The target was a NifU family protein from a Streptosporangiales bacterium.

Target sequence: MKPSQAELDDLLAPMREALRADGADVEVLDWDDQSLSVRLVLESVDCEECVLPRASLEQTMLTMLQPGYTGLQDVRLTDPRESGSRA

Starting nanobody sequence: QVQLQESGGGLVQPGGSLRLSCTASESTIRIFVMGWYRQISGKERELVARIFIYFDETDYSDSVKGRFTITRDNTKNTVYLQMNSLKRGDTAVYYCNAIIAARAGFREIWGQGTQVTVSS

Predicted structure:
Amino acid sequence: MKPSQAELDDLLAPMREALRADGADVEVLDWDDQSLSVRLVLESVDCEECVLPRASLEQTMLTMLQPGYTGLQDVRLTDPRESGSRA
Amino acid sequence: QVQLQESGGGLVQPGGSLRLSCTASESTIRIFVMGWYRQISGKERELVARIFIYFDETDYSDSVKGRFTITRDNTKNTVYLQMNSLKRGDTAVYYCNAIIAARAGFREIWGQGTQVTVSS
Repeated sequence: MKPSQAELDDLLAPMREALRADGADVEVLDWDDQSLSVRLVLESVDCEECVLPRASLEQTMLTMLQPGYTGLQDVRLTDPRESGSRA
Repeated sequence: QVQLQESGGGLVQPGGSLRLSCTASESTIRIFVMGWYRQISGKERELVARIFIYFDETDYSDSVKGRFTITRDNTKNTVYLQMNSLKRGDTAVYYCNAIIAARAGFREIWGQGTQVTVSS
């Protein structure tokens, strides 16, 4: 059974705290009992290149969520730096 | 750059005890997760024990529950692994691991490893 929105917000709190210290964030797009989809928010970041690559963030997020996201197997982070959507 | 320094490995007889320590090089760095993995020769690196600091929760692999205890010293960014009732199957390189605050996020870092050998 997937975590509730409130449970997910609690689990994301330390990650968001770290990201927001430098103007970054994550936005939840969708989730189920085994996967979480988020978008990396970079609009207020001084140094976008200082933010780690997508794969590194996905892997560390997967580890950090283990205490309360039972059964989570996959974190998919949508990274605006990769899509070419920056104009 | 933050580095993890392990110590306390060595040779011990079956049934013996060892205490590993791991210290992050910067005492003011924020650590979210800290713990120990091990690599038994010929196998993939596996979790031993870790502390999720924000949630104050610990996680142990089944193979070490009741024998190993992870603790931390918040004032020194240090974790300890007390390993009791050691078995020949615990022989491995033990690696400290942490997820730390980084510029605009968080990142995983690893120590160099310390050898633990359980042999008579």

All structures and mutation effects described here were computed, and none was measured by experiment.

## Mutant 1: E57K

E57K reversed the charge of a binder CDR2 residue that only grazed target P67 (numbering is sequential along each chain). For this binder, the mutation was predicted to help binding, and the mutant became the baseline. K57 formed a hydrogen bond to the backbone of P67, plausibly because lysine can donate to a carbonyl oxygen whereas a charged glutamate cannot. CDR3 contacts also shifted, with binder A104 now lying against target C50 and V51.

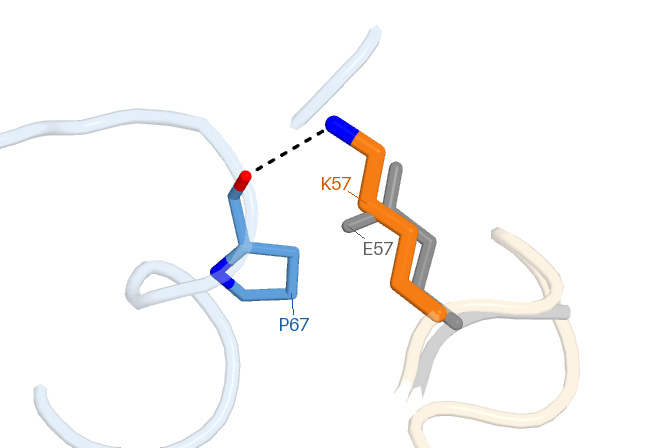
E57K beside target P67, with the old side chain in gray, the new one in orange and the target in blue. The close-ups each come from a single predicted structure, whose polar contacts are dashed; the text counts only contacts that most of the models share.

## Mutant 2: R50L and K57R

R50L replaced a binder arginine that skimmed target T63 and Q66, and K57R replaced the lysine bonded to target P67. Set against the baseline, the mutant's predicted binding was inferior, and it was discarded. R57 kept the backbone hydrogen bond and also rested on P67, while L50 only brushed T63. Loss of R50 may therefore have been responsible, but the two effects were not separated.

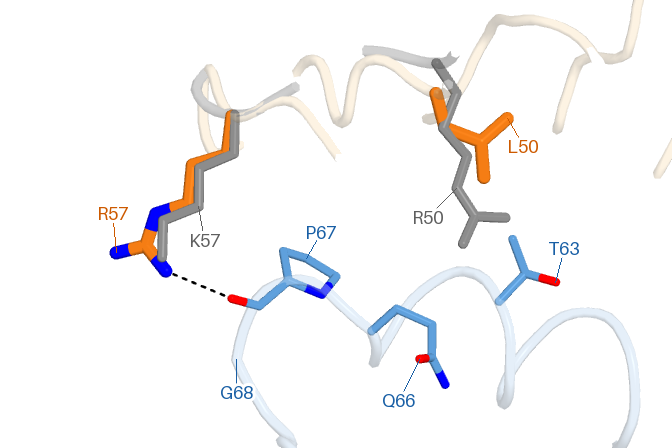
K57R and R50L with target T63, Q66, P67 and G68.

## Mutant 3: I99Y

I99Y enlarged a CDR3 residue that sat against T60, T63 and M64 on a target helix. With tyrosine in place, the binder was modelled to bind far more loosely, so isoleucine stayed. Y99 still met T60 and T63, and added a hydrogen bond to T63, but lost M64. Binder F55 also lost target D10 and P14. The ring probably fitted this helical surface poorly, at a cost the new bond did not repay.

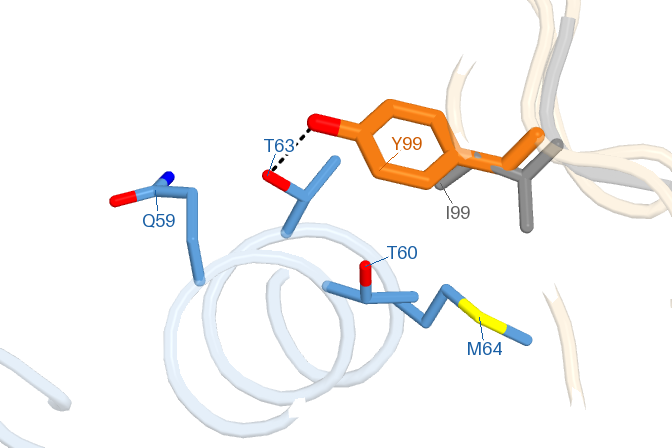
I99Y with target Q59, T60, T63 and M64.

## Mutant 4: I99V and R103K

I99V shortened the side chain contacting target T60, T63 and M64, while R103K altered a CDR3 residue lying against target C50. The mutant was expected to bind more weakly than the baseline and was dropped. V99 no longer reached T63, K103 retained C50, and binder A104 moved from target C50 and V51 to D22. Reduced coverage of the helix was a possible cause, although either mutation could have contributed.

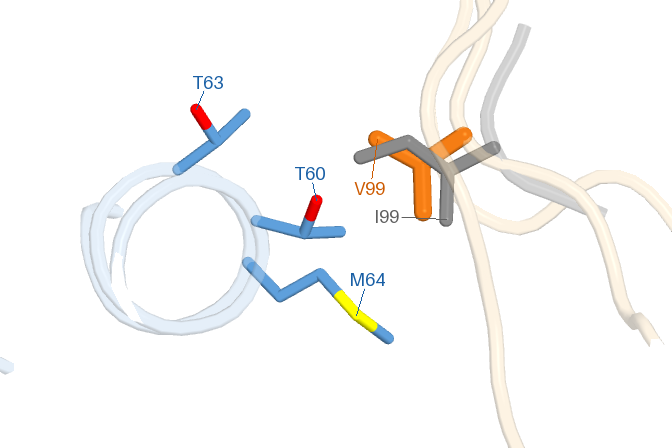
I99V with target T60, T63 and M64.

## Mutant 5: F55D and I99Y

F55D put a charge in place of a CDR2 ring that touched target D10, L11, P14 and P67. It was combined with I99Y, at the position facing target T60, T63 and M64. Modelling indicated greatly impaired binding, and neither was kept. No reliable pose emerged, so new contacts could not be assigned. Aspartate seemed ill suited to a largely nonpolar patch beside acidic D10, but I99Y alone had already produced a large loss.

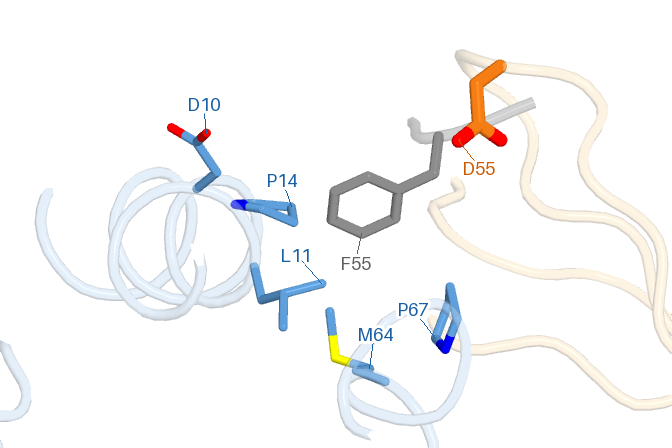
F55D, laid onto the earlier design's pose, with target D10, L11, P14, M64 and P67.

## Mutant 6: F52H

F52H introduced a smaller, more polar ring at a CDR2 position in contact with target Q66 and P67. In this binder, the mutation was predicted to hinder binding and was rejected. H52 retained only P67. Binder R50 gained a hydrogen bond to target Q66, while binder F55 lost target P14. Histidine probably offered too little nonpolar surface to replace phenylalanine at this end of the helix.

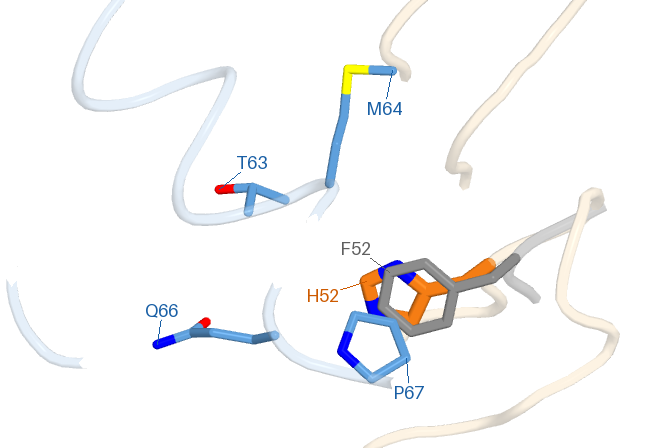
F52H with target T63, M64, Q66 and P67.

## Mutant 7: F52Y

F52Y added a hydroxyl to the same ring, which lay on target Q66 and P67. Compared with the baseline, computed binding was inferior, and phenylalanine was retained. Y52 preserved both contacts but gained no hydrogen bond to the target, and binder F55 lost target D10 and P14. Accommodating the hydroxyl may have shifted the rest of the loop.

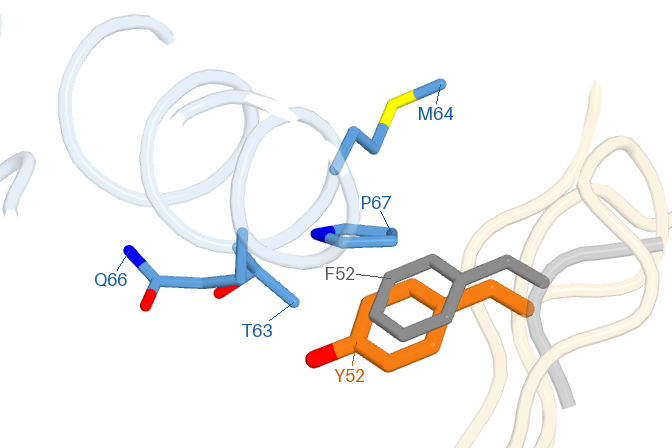
F52Y with target T63, M64, Q66 and P67.

## Mutant 8: F52V and G105D

F52V removed the ring contacting target Q66 and P67, and G105D added an acidic side chain where CDR3 lightly touched target A18, L19 and D22. With both mutations, the binder was predicted to bind far more loosely, and the baseline stood. The complex could not be modelled with confidence. Lost aromatic packing and repulsion from D22 were both plausible, but could not be told apart.

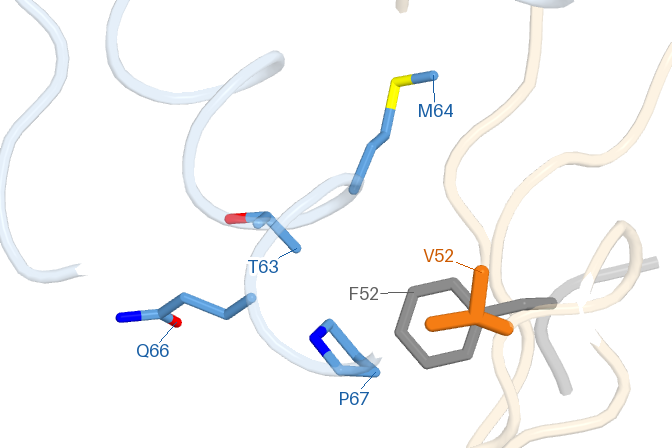
F52V with target T63, M64, Q66 and P67.

## Mutant 9: G105S and R107Y

G105S and R107Y changed two CDR3 residues with only marginal contacts, G105 to target A18, L19 and D22, and R107 to target L52. The mutant was expected to bind more strongly than the baseline, and both mutations were carried forward alongside E57K.

S105 lay against target V51 and hydrogen-bonded to the backbone of target L52. Y107 bonded to the backbone of target C50 and rested on L52. In CDR1, R30, F32 and V33 gained target A18, M15 and M64, respectively, although CDR2 gave up some packing. The two hydroxyls probably helped by securing CDR3 to the backbone of a target loop, but neither mutation was tested alone.

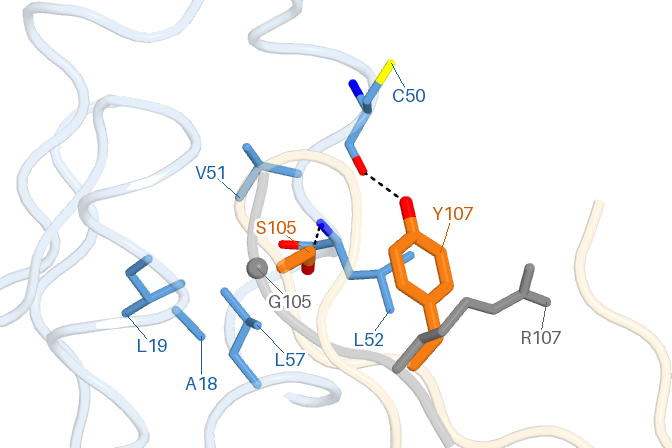
G105S and R107Y with target A18, L19, C50, V51, L52 and L57.

## Mutant 10: A104K

A104K lengthened a binder residue that touched target V45 and used its backbone to hydrogen-bond to target D22. The model returned severely impaired binding, so alanine was kept. K104 preserved the bond but contacted target C50 instead of V45, and binder R103 lost its own contact with C50. A long, charged side chain probably could not occupy alanine's space and displaced its neighbor.

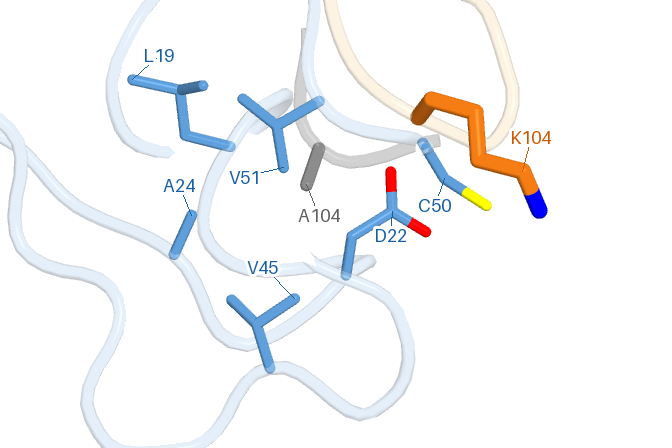
A104K with target L19, D22, A24, V45, C50 and V51.

## Mutant 11: R50Y

R50Y substituted an aromatic ring for a binder arginine in glancing contact with target T63. For this binder, the change was predicted to hinder binding and was not retained. Y50 remained just as peripheral, while binder S105 lost its packing against target V51. The local contacts did not explain the result, although both mutants lacking R50 had fared worse.

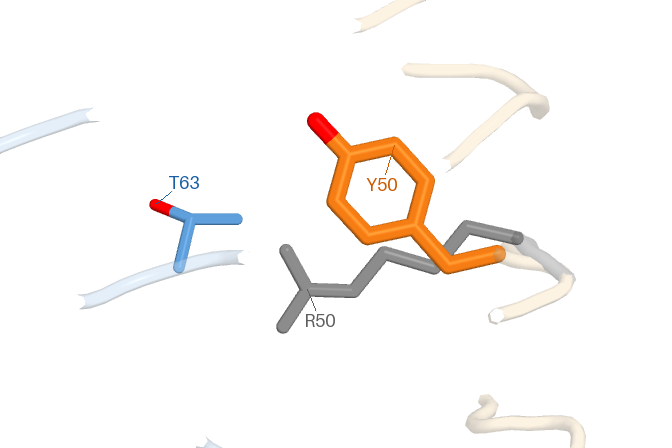
R50Y with target T63.

## Mutant 12: R103G

R103G removed the side chain of a binder residue that lay against target C50 and bonded through its backbone to target D22. Against the baseline, modelled binding was far inferior, and the mutant was set aside. G103 merely brushed target A18, A21 and D22. Binder A104 gained contacts with target A18, L19 and D22, while CDR1 lost packing. Besides giving up C50, the flexible glycine may have let CDR3 settle into a less favorable shape.

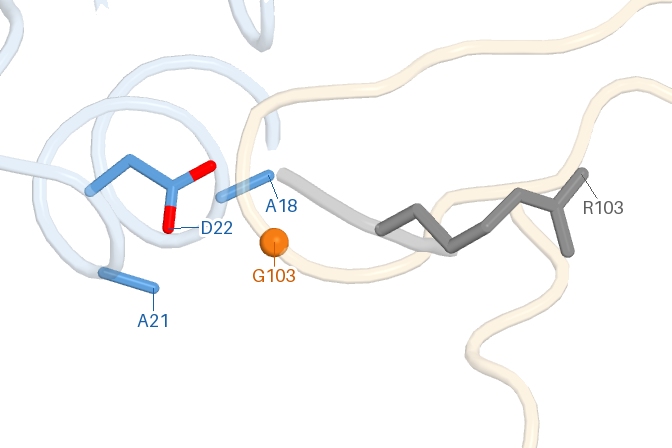
R103G, with the old binder laid onto the new pose, near target A18, A21 and D22.

## Mutant 13: S105I

S105I replaced the serine that touched target V51 and bonded to the backbone of target L52. Once isoleucine was introduced, the binder was predicted to hold the target far more loosely, so serine remained. I105 lost both interactions and contacted target C50 instead. Binder R103 gained a salt bridge to target D22, but CDR1 and CDR2 each lost some packing. The position appeared to favor a small hydrogen-bonding residue over hydrophobic bulk.

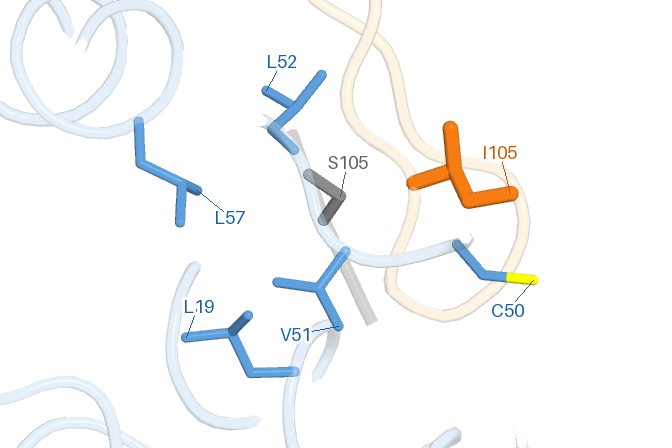
S105I with target L19, C50, V51, L52 and L57.

## Mutant 14: F55T and I99M

F55T removed the ring lying on target L11, P67 and G68, and I99M replaced the branched residue on target T60, T63 and M64. The mutant was expected to show much weaker binding than the baseline and was discarded. It yielded no dependable pose. Threonine's smaller nonpolar surface or methionine's greater flexibility may have loosened the packing, but neither effect was isolated.

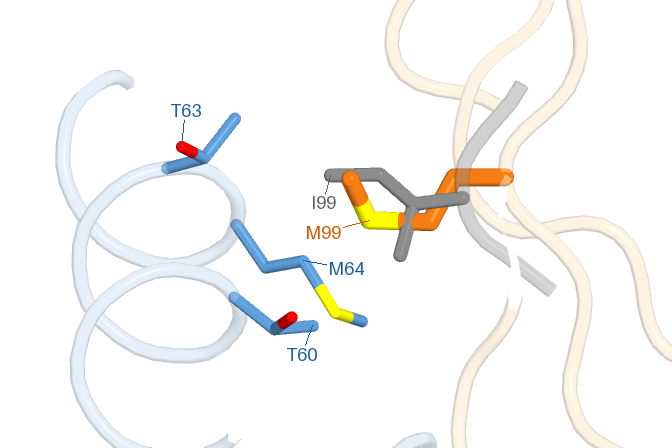
I99M with target T60, T63 and M64.

## Mutant 15: F52L

F52L exchanged the binder ring, by then contacting target T63 and P67, for an aliphatic side chain. The calculations indicated greatly impaired binding, and the baseline was unchanged. The binder could not be placed reliably on the target. Together with the histidine and tyrosine results, this suggested that hydrophobicity alone was insufficient and that a flat, nonpolar ring fitted best.

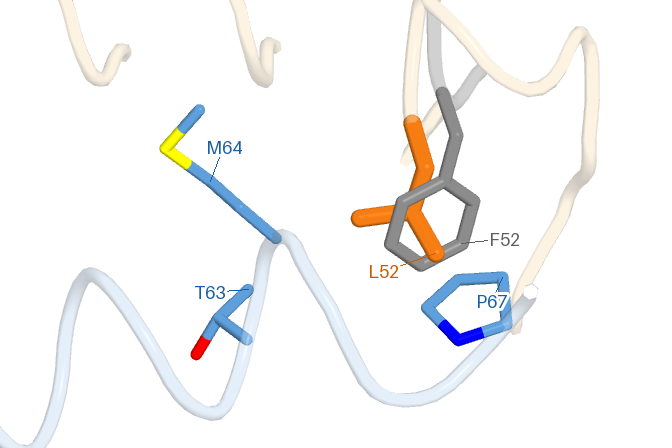
F52L with target T63, M64 and P67.

## Mutant 16: F55H and Y107R

F55H changed the ring on target L11, P67 and G68, while Y107R reverted the residue that engaged target C50 and L52. Together they were predicted to hinder binding, and neither was kept. H55 retained L11 and P67 but lost G68. R107 only grazed target T60, and binder S105 lost its hydrogen bond to target L52. A weakened hold on the target loop was a likely cause, though F55H may also have contributed.

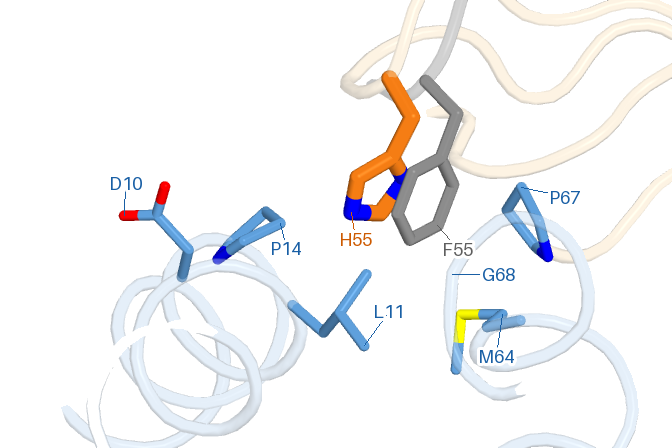
F55H with target D10, L11, P14, M64, P67 and G68.

## Mutant 17: R30K and V33A

In CDR1, R30K replaced an arginine that lay against target E17 and A18 and formed a salt bridge with E17. V33A trimmed a residue touching target M64. Relative to the baseline, predicted binding was inferior, and the pair was rejected. K30 kept the salt bridge without the packing, and A33 made no persistent contact. Preserving the charge apparently did not make up for lost packing at one or both positions.

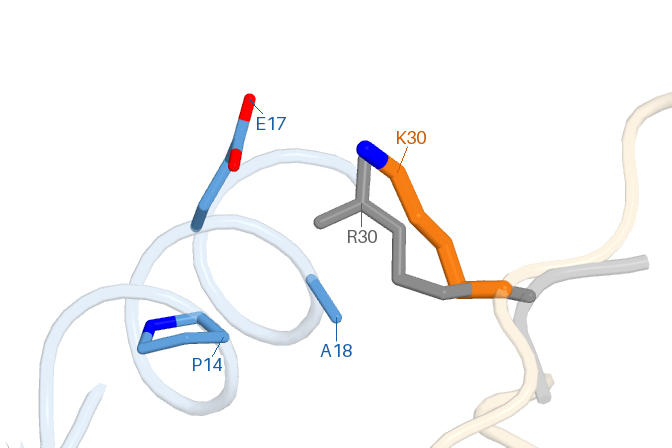
R30K with target P14, E17 and A18.

## Final design and target preferences

The best design was mutant 9, which carried E57K, G105S and R107Y and was predicted to bind far better than the starting nanobody, with a confidently modelled interface.

Final sequence: QVQLQESGGGLVQPGGSLRLSCTASESTIRIFVMGWYRQISGKERELVARIFIYFDKTDYSDSVKGRFTITRDNTKNTVYLQMNSLKRGDTAVYYCNAIIAARASFYEIWGQGTQVTVSS

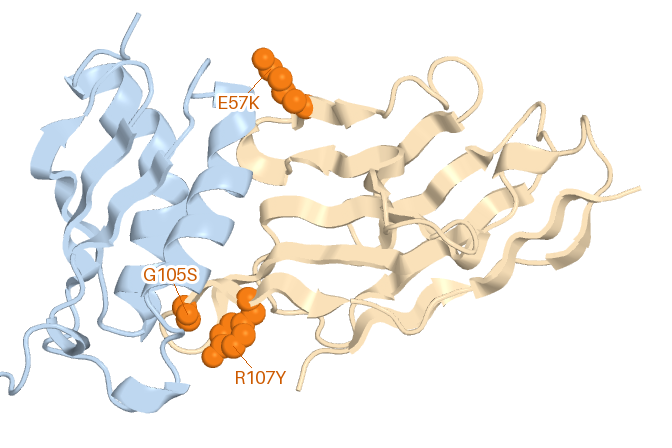
The final complex, with the target in pale blue, the binder in pale orange and the side chains changed by E57K, G105S and R107Y as orange spheres.

The predictions favored nonpolar coverage of the target helices. Phenylalanine was the best residue tried at binder position 52, against target T63 and P67, as was isoleucine at 99, against target T60, T63 and M64. Binder F55 and V33 extended this surface, although they were changed only in double mutants. Binder F32, Y54 and F106 together covered target P14, M15, A18, L19, M61 and M64 but were never varied.

Around this surface, the predictions favored hydrogen-bond donors that reached the target backbone: lysine at binder position 57 for P67, serine at 105 for L52 and tyrosine at 107 for C50. They also favored a small alanine at 104 and arginine at 103, both bonded through their backbones to target D22. Arginine was preferred at binder position 50, for unclear reasons, and more tentatively at 30, opposite target E17.

The changes to avoid, according to the predictions, were added bulk at binder positions 99, 104 and 105, glycine at 103, and a polar or aliphatic replacement for the ring at 52. A new hydrogen bond or salt bridge did not by itself ensure better predicted binding when the surrounding packing was disturbed.